The site on this bacterial GIY-YIG domain-containing protein posed a problem of mixed chemistry. Its helices carried aromatic and aliphatic side chains among charged ones, with more charges on the adjoining strand and loops. A binder had to cover the nonpolar surface while leaving polar groups either a partner or access to water.

Target sequence: MKQPAVYILASQRNGTLYIGVTSNLVQRVYQHREILADGFSKQYGVKMLVWFEQHDTMESAIAREKAMKKWHRQWKINLIETQNPEWRDLWDDIIA

Starting antibody Fv: VH: QVQLVQSGAEVKKPGSSVKVSCKASGGSFSKRFVSWVRQAPGQGLEYLGWIFANHGLLKYNEKFKGRVTITADKSTSTAYMELSSLRSEDTAVYYCARGGKRAASYDAMKYWGQGTMVTVSS VL: DVVMTQSPLSLPVTLGQPASISCRSSQSLLDFNGNNVLYWFQQRPGQSPRRLIYKASIRSSGVPDRFSGSGSGTDFTLKISRVEAEDVGVYYCMQYVDQSMTFGQGTKLEIK

This is the structural model for those sequences.
């Protein structure tokens, strides 16, 4: 079933951030992780899920994602740390 | 108690296909990773792939890409592994293994099936 | 691919003595959460594999406390404090980083 969501991926704590929007969070995050797994070095890639937000519509999610892409970096970090202060990979949480 | 029961031994000719079943009891089948591993006689363990049926997630060992197909039937709590274009070196015991709850990355292959011997001979 | 290398490949041990098996990976097994995604399995003769250790150091339910795992990053060790006759078999390490798995070659433990 489609579930609109906005999400943030990270390469590491306070690392490179990627903001995306999707109608299927589990599949989209899996795709990001699968691509980076090929040729993976000993460092973490920019595919670990550190934050997400479910929406009722894709329109709402897209609007949120566009707004967040314009934010200062520190605002993105503050958003992550409010709910995920340890920057844990949330993958196991969404596949449950 | 979680139990994995596999289909019986098979003798196959080169070039044919084999499909091994793995019926799970106990627990939430579709929300667990089911992995497939084989072991040729006198050899070590070799990963083939896994399935997570709840979200249709699949991963195959690249060595077997194009020859292995992993599927699941949620209504019967049964996973399947099909290996095509069989060769004599595919002679092995094929195991299914199921992960534990939620911590999928950290709780892999907690339960093992009894194994299915597949013999490929002319 | 992450390559897993075990040593020794053959381990004859006197009953009651300790045993130690090494496993090395070609890449760090630390994940984003800071956990080592490393497993140990035991396969007794004629049986299916049995999981002994997960997360490098945590014993699975029902595994005797004479088995312990240690290590981090790329170097890991399985120790048996006092080898018993039932410990005969082949021991495998396995990594599960990025949802892909590779096994070590196996270490055959035998009683002298």

All structures and binding outcomes here were predicted computationally, and none was measured in an experiment. Binder residues carry the prefix VH or VL, and unprefixed residues belong to the target. Numbering runs sequentially along each chain rather than by an antibody scheme.

In the starting design, the first baseline, VH F33 and VH F52 lay against I95, VH H55 spanned V26 and I95, and VH L57 nestled among V26, Y30 and W91. VH W50 and VL Q99 also met Y30, VH K59 paired with E34, and CDR-L1 reached the loop containing D89.

The mutant VL N33->K, in CDR-L1, ranked worse and was set aside. The asparagine had rested against D89 and hydrogen-bonded to its backbone, whereas the lysine mutant could not be placed reliably. Lysine near an aspartate might look attractive, but this spot probably suited a short polar group able to engage the main chain.

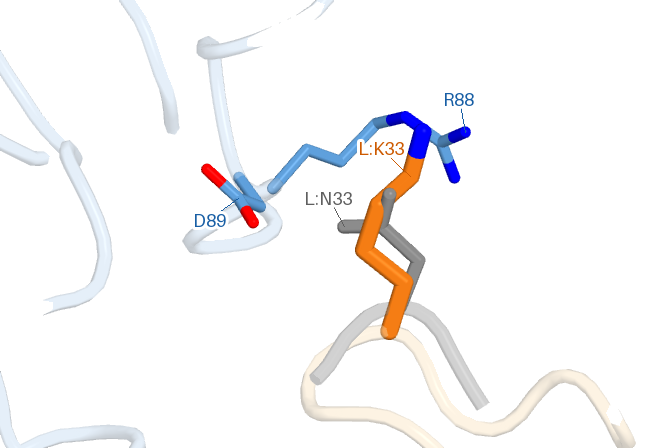
VL N33->K is overlaid on the earlier pose near R88 and D89, with the old side chain gray, the new one orange and target residues blue. Each close-up shows one of several predicted models, with close polar atoms joined by dashes; the text goes by what most predictions agree on, which may be fewer bonds.

VH A104->S, in CDR-H3, was expected to help and entered the baseline. Alanine had grazed D92 and I95, and serine grazed only D92. A small hydroxyl is a reasonable neighbor for a carboxylate, but no new bond appeared to explain the gain.

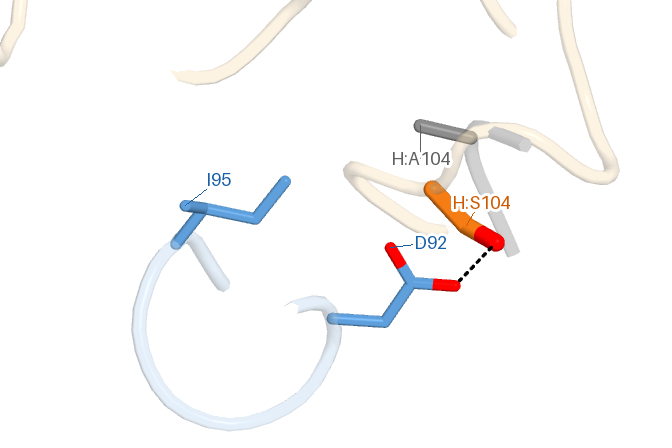
VH A104->S is shown beside D92 and I95.

VH N54->K gave a better predicted binder and was also kept. This CDR-H2 asparagine had made no lasting contact, while lysine donated a hydrogen bond to the backbone of A96, at the end of the target chain. Its longer reach probably made that possible. Elsewhere, VL F32 gained packing against V50 and R88, and VL Q99 formed a hydrogen bond to R33.

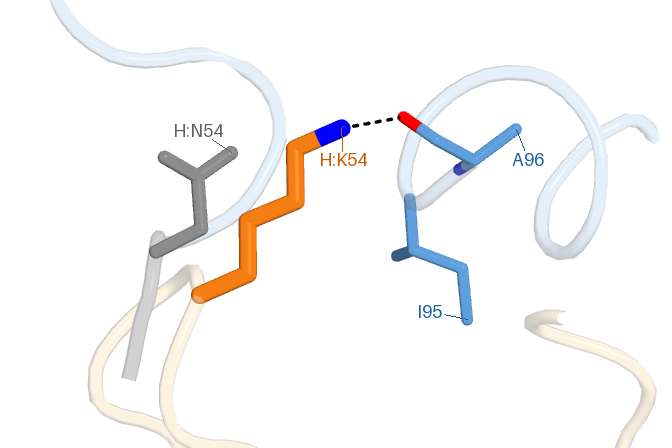
VH N54->K appears with I95 and A96.

With VL N33->D the ranking hardly moved, so asparagine stayed. Aspartate preserved the hydrogen bond to the D89 backbone and the packing against R88, though it no longer packed against D89, and VL F32 let go of V50 and R88. Set beside the lysine result, this suggested that a short polar side chain mattered more here than neutrality.

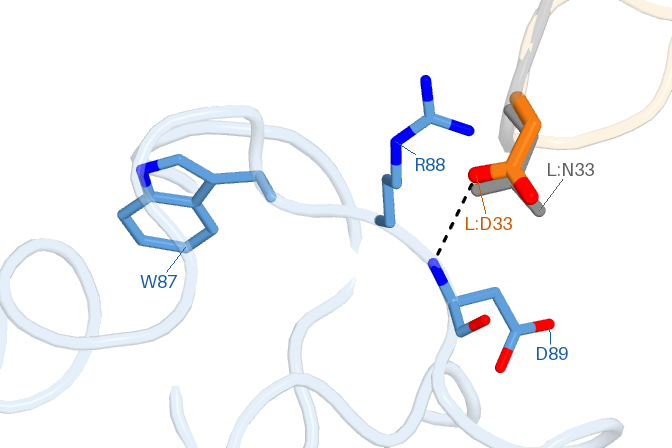
VL N33->D is drawn with W87, R88 and D89.

The combination VH K54->F + VH L58->Y + VL Q27->E + VL F32->Y ranked worse and was dropped. Phenylalanine could not make the lysine's bond to A96, and VL E27 lost the glutamine's contact with K42. VL Y32 held M48 and D89 but exchanged Q12, V50 and R88 for K47. VH Y58 retained the bond to Y30, which came from the binder's backbone. With further losses at V26 and R33, no single edit could be blamed.

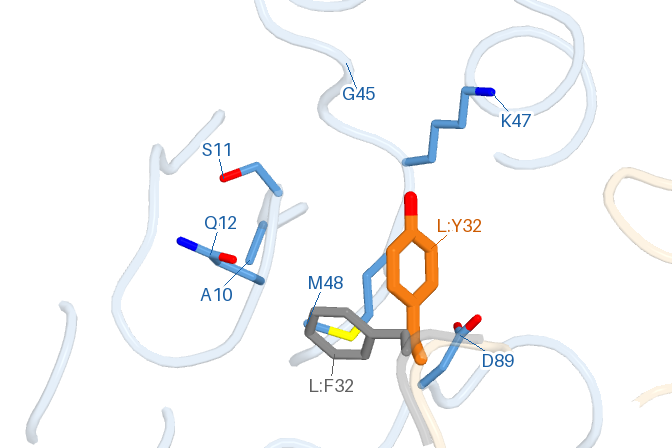
VL F32->Y is shown among target residues including Q12, K47, M48 and D89.

VH L57->M, in CDR-H2, made a far poorer predicted binder, and leucine was retained. Leucine had touched V26, Y30 and W91 together, and with methionine no dependable binding mode emerged. Both are hydrophobic and similar in size, so the patch seemed to need leucine's branched, less flexible shape.

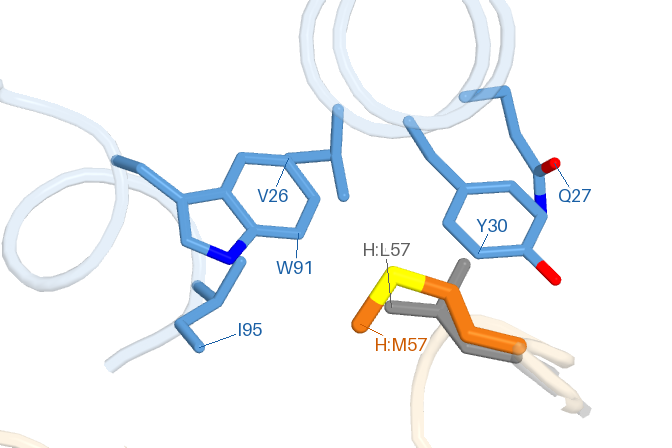
VH L57->M appears with V26, Q27, Y30, W91 and I95.

The CDR-L3 edit VL Q99->F was expected to make little difference and was not adopted. The ring kept glutamine's packing against Y30 and R33 and added W91, but gave up the hydrogen bond to R33. VH K59 also lost packing with E34, and VL F32 traded Q12 and V50 for K47. The gains and losses may have cancelled.

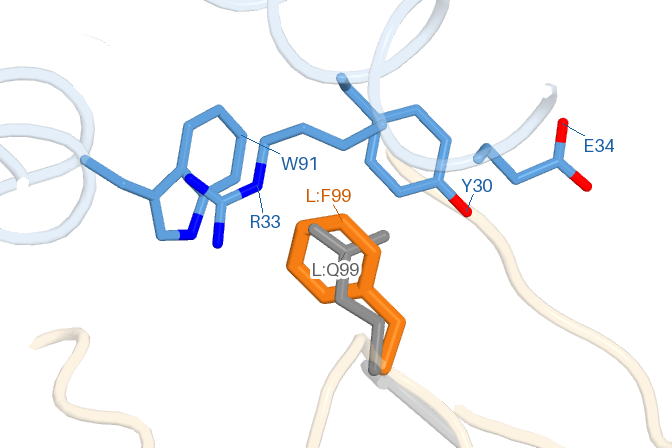
VL Q99->F is drawn beside Y30, R33, E34 and W91.

VH H55->D ranked far worse, leaving the baseline unchanged. This CDR-H2 histidine had covered V26 and I95, bonded to the I95 backbone, and used its own backbone to bond with Q27. The mutant had no trustworthy pose. Removing the ring and setting a strongly hydrated carboxylate beside nonpolar side chains were both plausible costs.

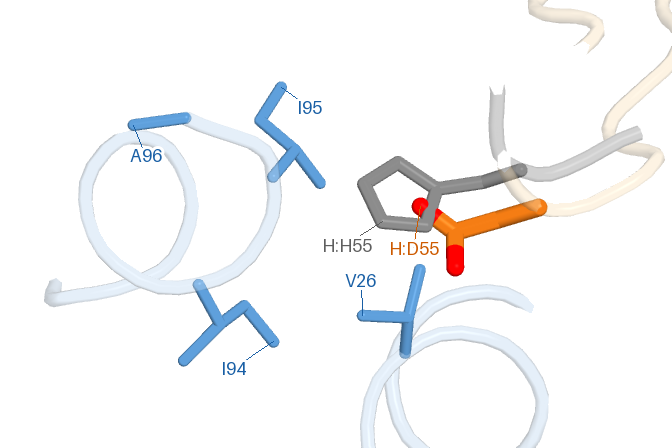
VH H55->D is shown with V26, I94, I95 and A96.

Together, VH F33->M + VH W50->K + VH S104->N + VH S105->H were expected to hurt, and none was kept. The two rings' contacts with I95 and Y30 disappeared, as did the hydrogen bond from VH S105 to D92, while VH N104 only brushed D92. The binder shifted and lost the VH L58 backbone bond to Y30. New salt bridges joined VH K50 to E34 and VH R102 to D92, but apparently did not repay the lost packing and hydrogen bonds.

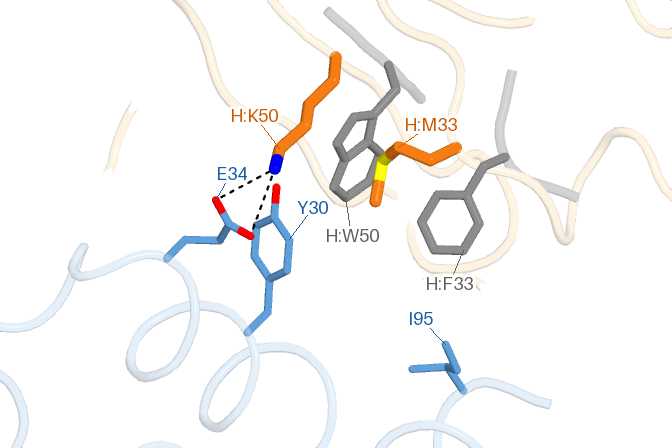
VH W50->K + VH F33->M are drawn with Y30, E34 and I95.

VL F32->N + VL Q99->Y yielded a poorer predicted binder and went no further. VL N32 stayed against M48 and D89 and hydrogen-bonded to the latter, but no longer reached Q12, V50 or R88. VL Y99 left Y30 and R33 to lie against W91, bonding to it and to D92, and VH A103 lost its packing with I95. New hydrogen bonds must displace bonds to water, which may be why they did not offset the losses.

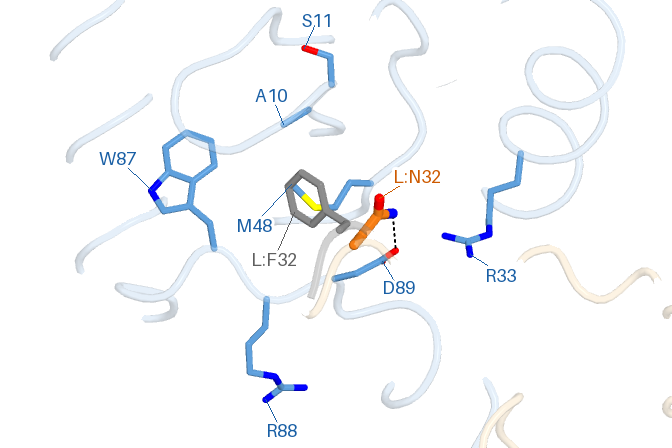
VL F32->N appears near target residues including M48, W87, R88 and D89.

The mutant VH L58->Y + VH S104->V + VH S105->D + VL D98->A ranked far worse and was discarded. Its placement was too uncertain for contacts to be read. In the baseline, VH S105 had bonded to D92, and VL D98 in CDR-L3 had formed a salt bridge with K47. Putting an acid near D92 and removing the partner of K47 were both likely liabilities, though neither was tested alone.

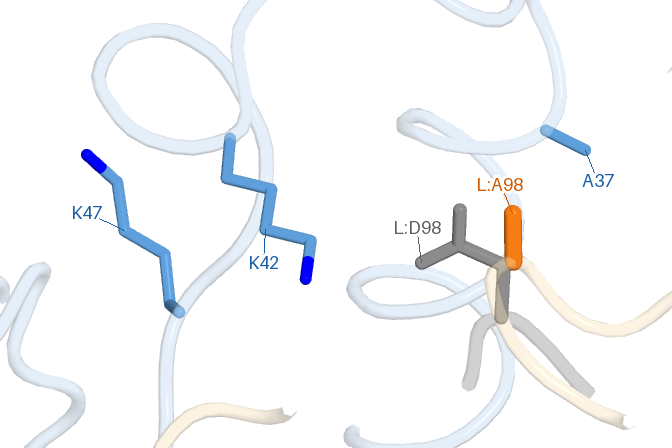
VL D98->A is shown with A37, K42 and K47.

VH R102->F + VH S104->T + VH S105->N + VL D98->G was expected to hurt greatly, and the baseline stood. Again no reliable pose emerged. VH R102 had only skimmed A96, so the clearer losses were the serine bonded to D92 and the aspartate paired with K47. This mutant added no acid near D92, so repulsion could not explain both results. Disturbing those polar contacts, or the shape of the loops bearing them, could.

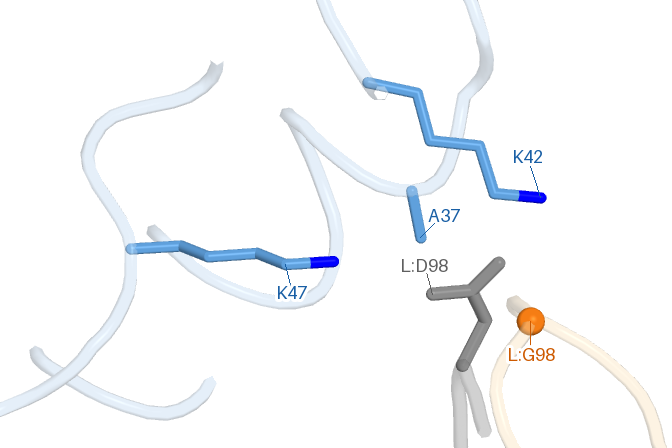
VL D98->G is overlaid on the earlier pose beside A37, K42 and K47.

The pair VH F33->Y + VH G56->E ranked better and became the baseline. In CDR-H1, tyrosine kept a ring against I95 and added a hydrogen bond to W91. In CDR-H2, glutamate made only glancing contact with Q27, as glycine had. Adding a bond without surrendering packing was a plausible explanation, but the two edits were not separated.

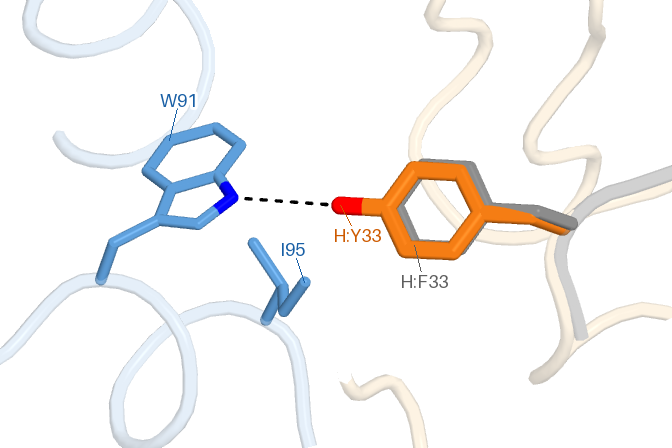
VH F33->Y is drawn with W91 and I95.

VH K110->A + VL F32->S + VL Y96->F + VL Q99->H produced a better predicted binder, and all four edits were carried forward. VL H99 kept the packing against Y30 and R33, added W91, and made a hydrogen bond to R33 that glutamine had by then lost. It thus offered both a ring and a polar contact. VL S32 touched only M48, while VH 110 and VL 96 had no stable target contact before or after. The VH E56 backbone gained a bond to Q27, and VH Y33 lost its bond to W91. The histidine was an appealing explanation, but credit belonged to the set.

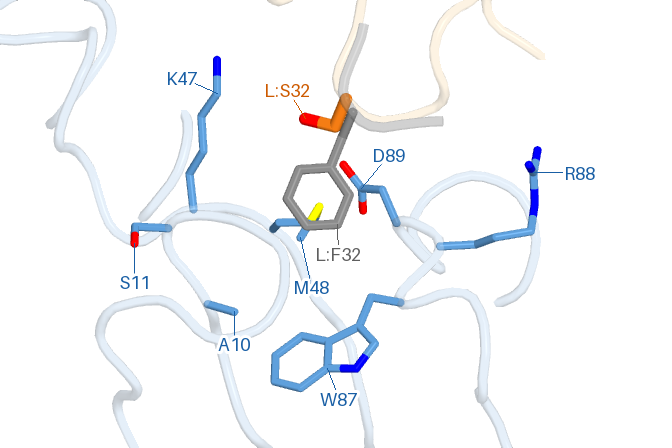
VL F32->S is shown among target residues including K47, M48, R88 and D89.

VH F52->Q + VH L58->E + VH S104->R + VL Q27->W was expected to hurt and was not retained. VH R104 lay against D92, bonded to its backbone and formed a salt bridge with D93. VL W27 settled on K42, VL S32 bonded to D89, and VH E58 kept the backbone bond to Y30. However, VH Q52 replaced ring packing at I95 with a bond to that residue's backbone, and VL D31 came close to the like-charged D92. Those two changes may have outweighed the additions.

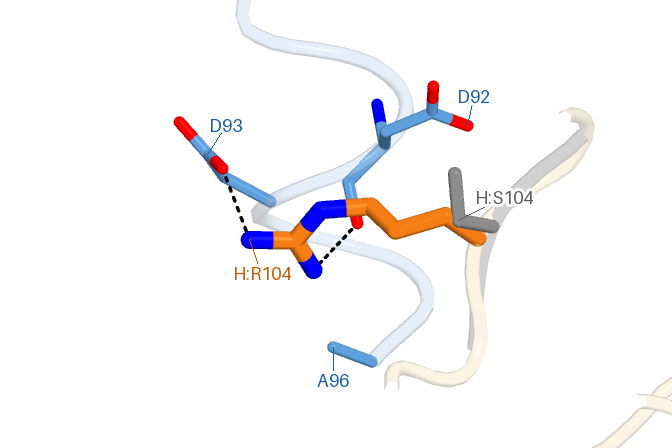
VH S104->R appears with D92, D93 and A96.

VH Y33->H + VH F52->Y ranked about level with the baseline, which was kept. The smaller VH H33 scarcely reached I95, whereas VH Y52 preserved its packing there and added a hydrogen bond to the I95 backbone. A gain at one position may have balanced a loss at the other.

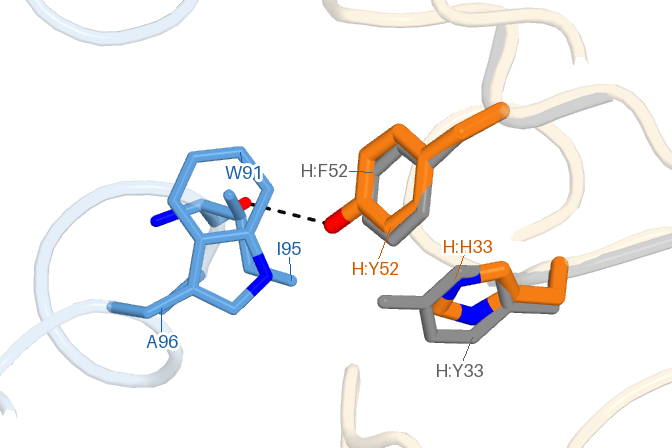
VH F52->Y + VH Y33->H are shown with W91, I95 and A96.

The mutant VH Y33->V + VH A103->S + VL S32->Y + VL H99->F was a poorer predicted binder and was dropped. Valine lost the contact with I95, and VL F99 added E34 but could not hydrogen-bond to R33. VH S103 pressed against A96, and VL Y32 extended to K47 and D89. The extra packing apparently did not replace the ring at I95 and the bond to R33.

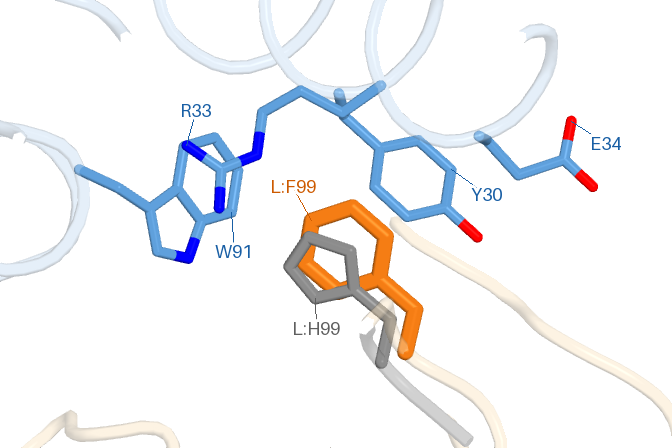
VL H99->F is drawn with Y30, R33, E34 and W91.

The best design overall carried VH F33->Y + VH N54->K + VH G56->E + VH A104->S + VH K110->A + VL F32->S + VL Y96->F + VL Q99->H. It ranked far better than the start, and its interface was predicted with confidence.

Final sequence: VH: QVQLVQSGAEVKKPGSSVKVSCKASGGSFSKRYVSWVRQAPGQGLEYLGWIFAKHELLKYNEKFKGRVTITADKSTSTAYMELSSLRSEDTAVYYCARGGKRASSYDAMAYWGQGTMVTVSS VL: DVVMTQSPLSLPVTLGQPASISCRSSQSLLDSNGNNVLYWFQQRPGQSPRRLIYKASIRSSGVPDRFSGSGSGTDFTLKISRVEAEDVGVYYCMQFVDHSMTFGQGTKLEIK

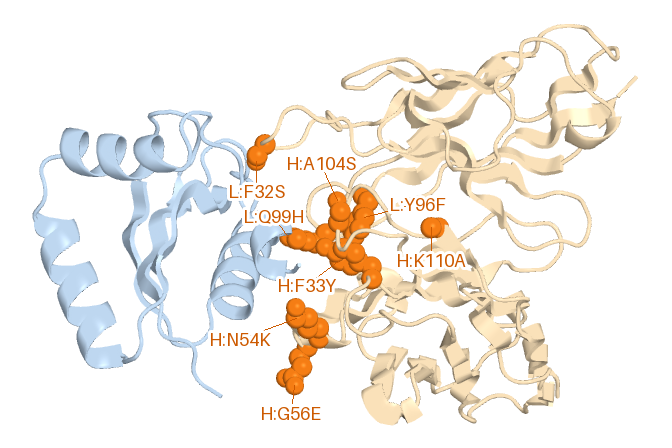
The whole complex is shown with the target pale blue, the binder pale orange and side chains that differ from the start as orange spheres.

The predictions favored a binder that covered V26, Y30, W91 and I95, chiefly through CDR-H2. The clearest single-edit evidence supported branched leucine at VH 57, histidine at VH 55 and a lysine at VH 54 reaching the A96 backbone. Combined edits pointed less directly to aromatic rings at VH 33, VH 50 and VH 52.

Around that core, they favored serine at VH 104 beside D92 and a short polar residue at VL 33 for the D89 backbone. The best design also kept VH S105, paired VH K59 with E34 and VL D98 with K47, and set a hydrogen-bonding ring at VL 99 against R33. VL 32 did not need to be large, at least alongside its accompanying edits.

The predictions disfavored methionine at VH 57, aspartate at VH 55 and lysine at VL 33, as well as both mutants that changed VH S104, VH S105 and VL D98 together. Mutants that removed a ring from I95 ranked worse even when they gained salt bridges, so polar contacts appeared most useful when the nonpolar core stayed intact.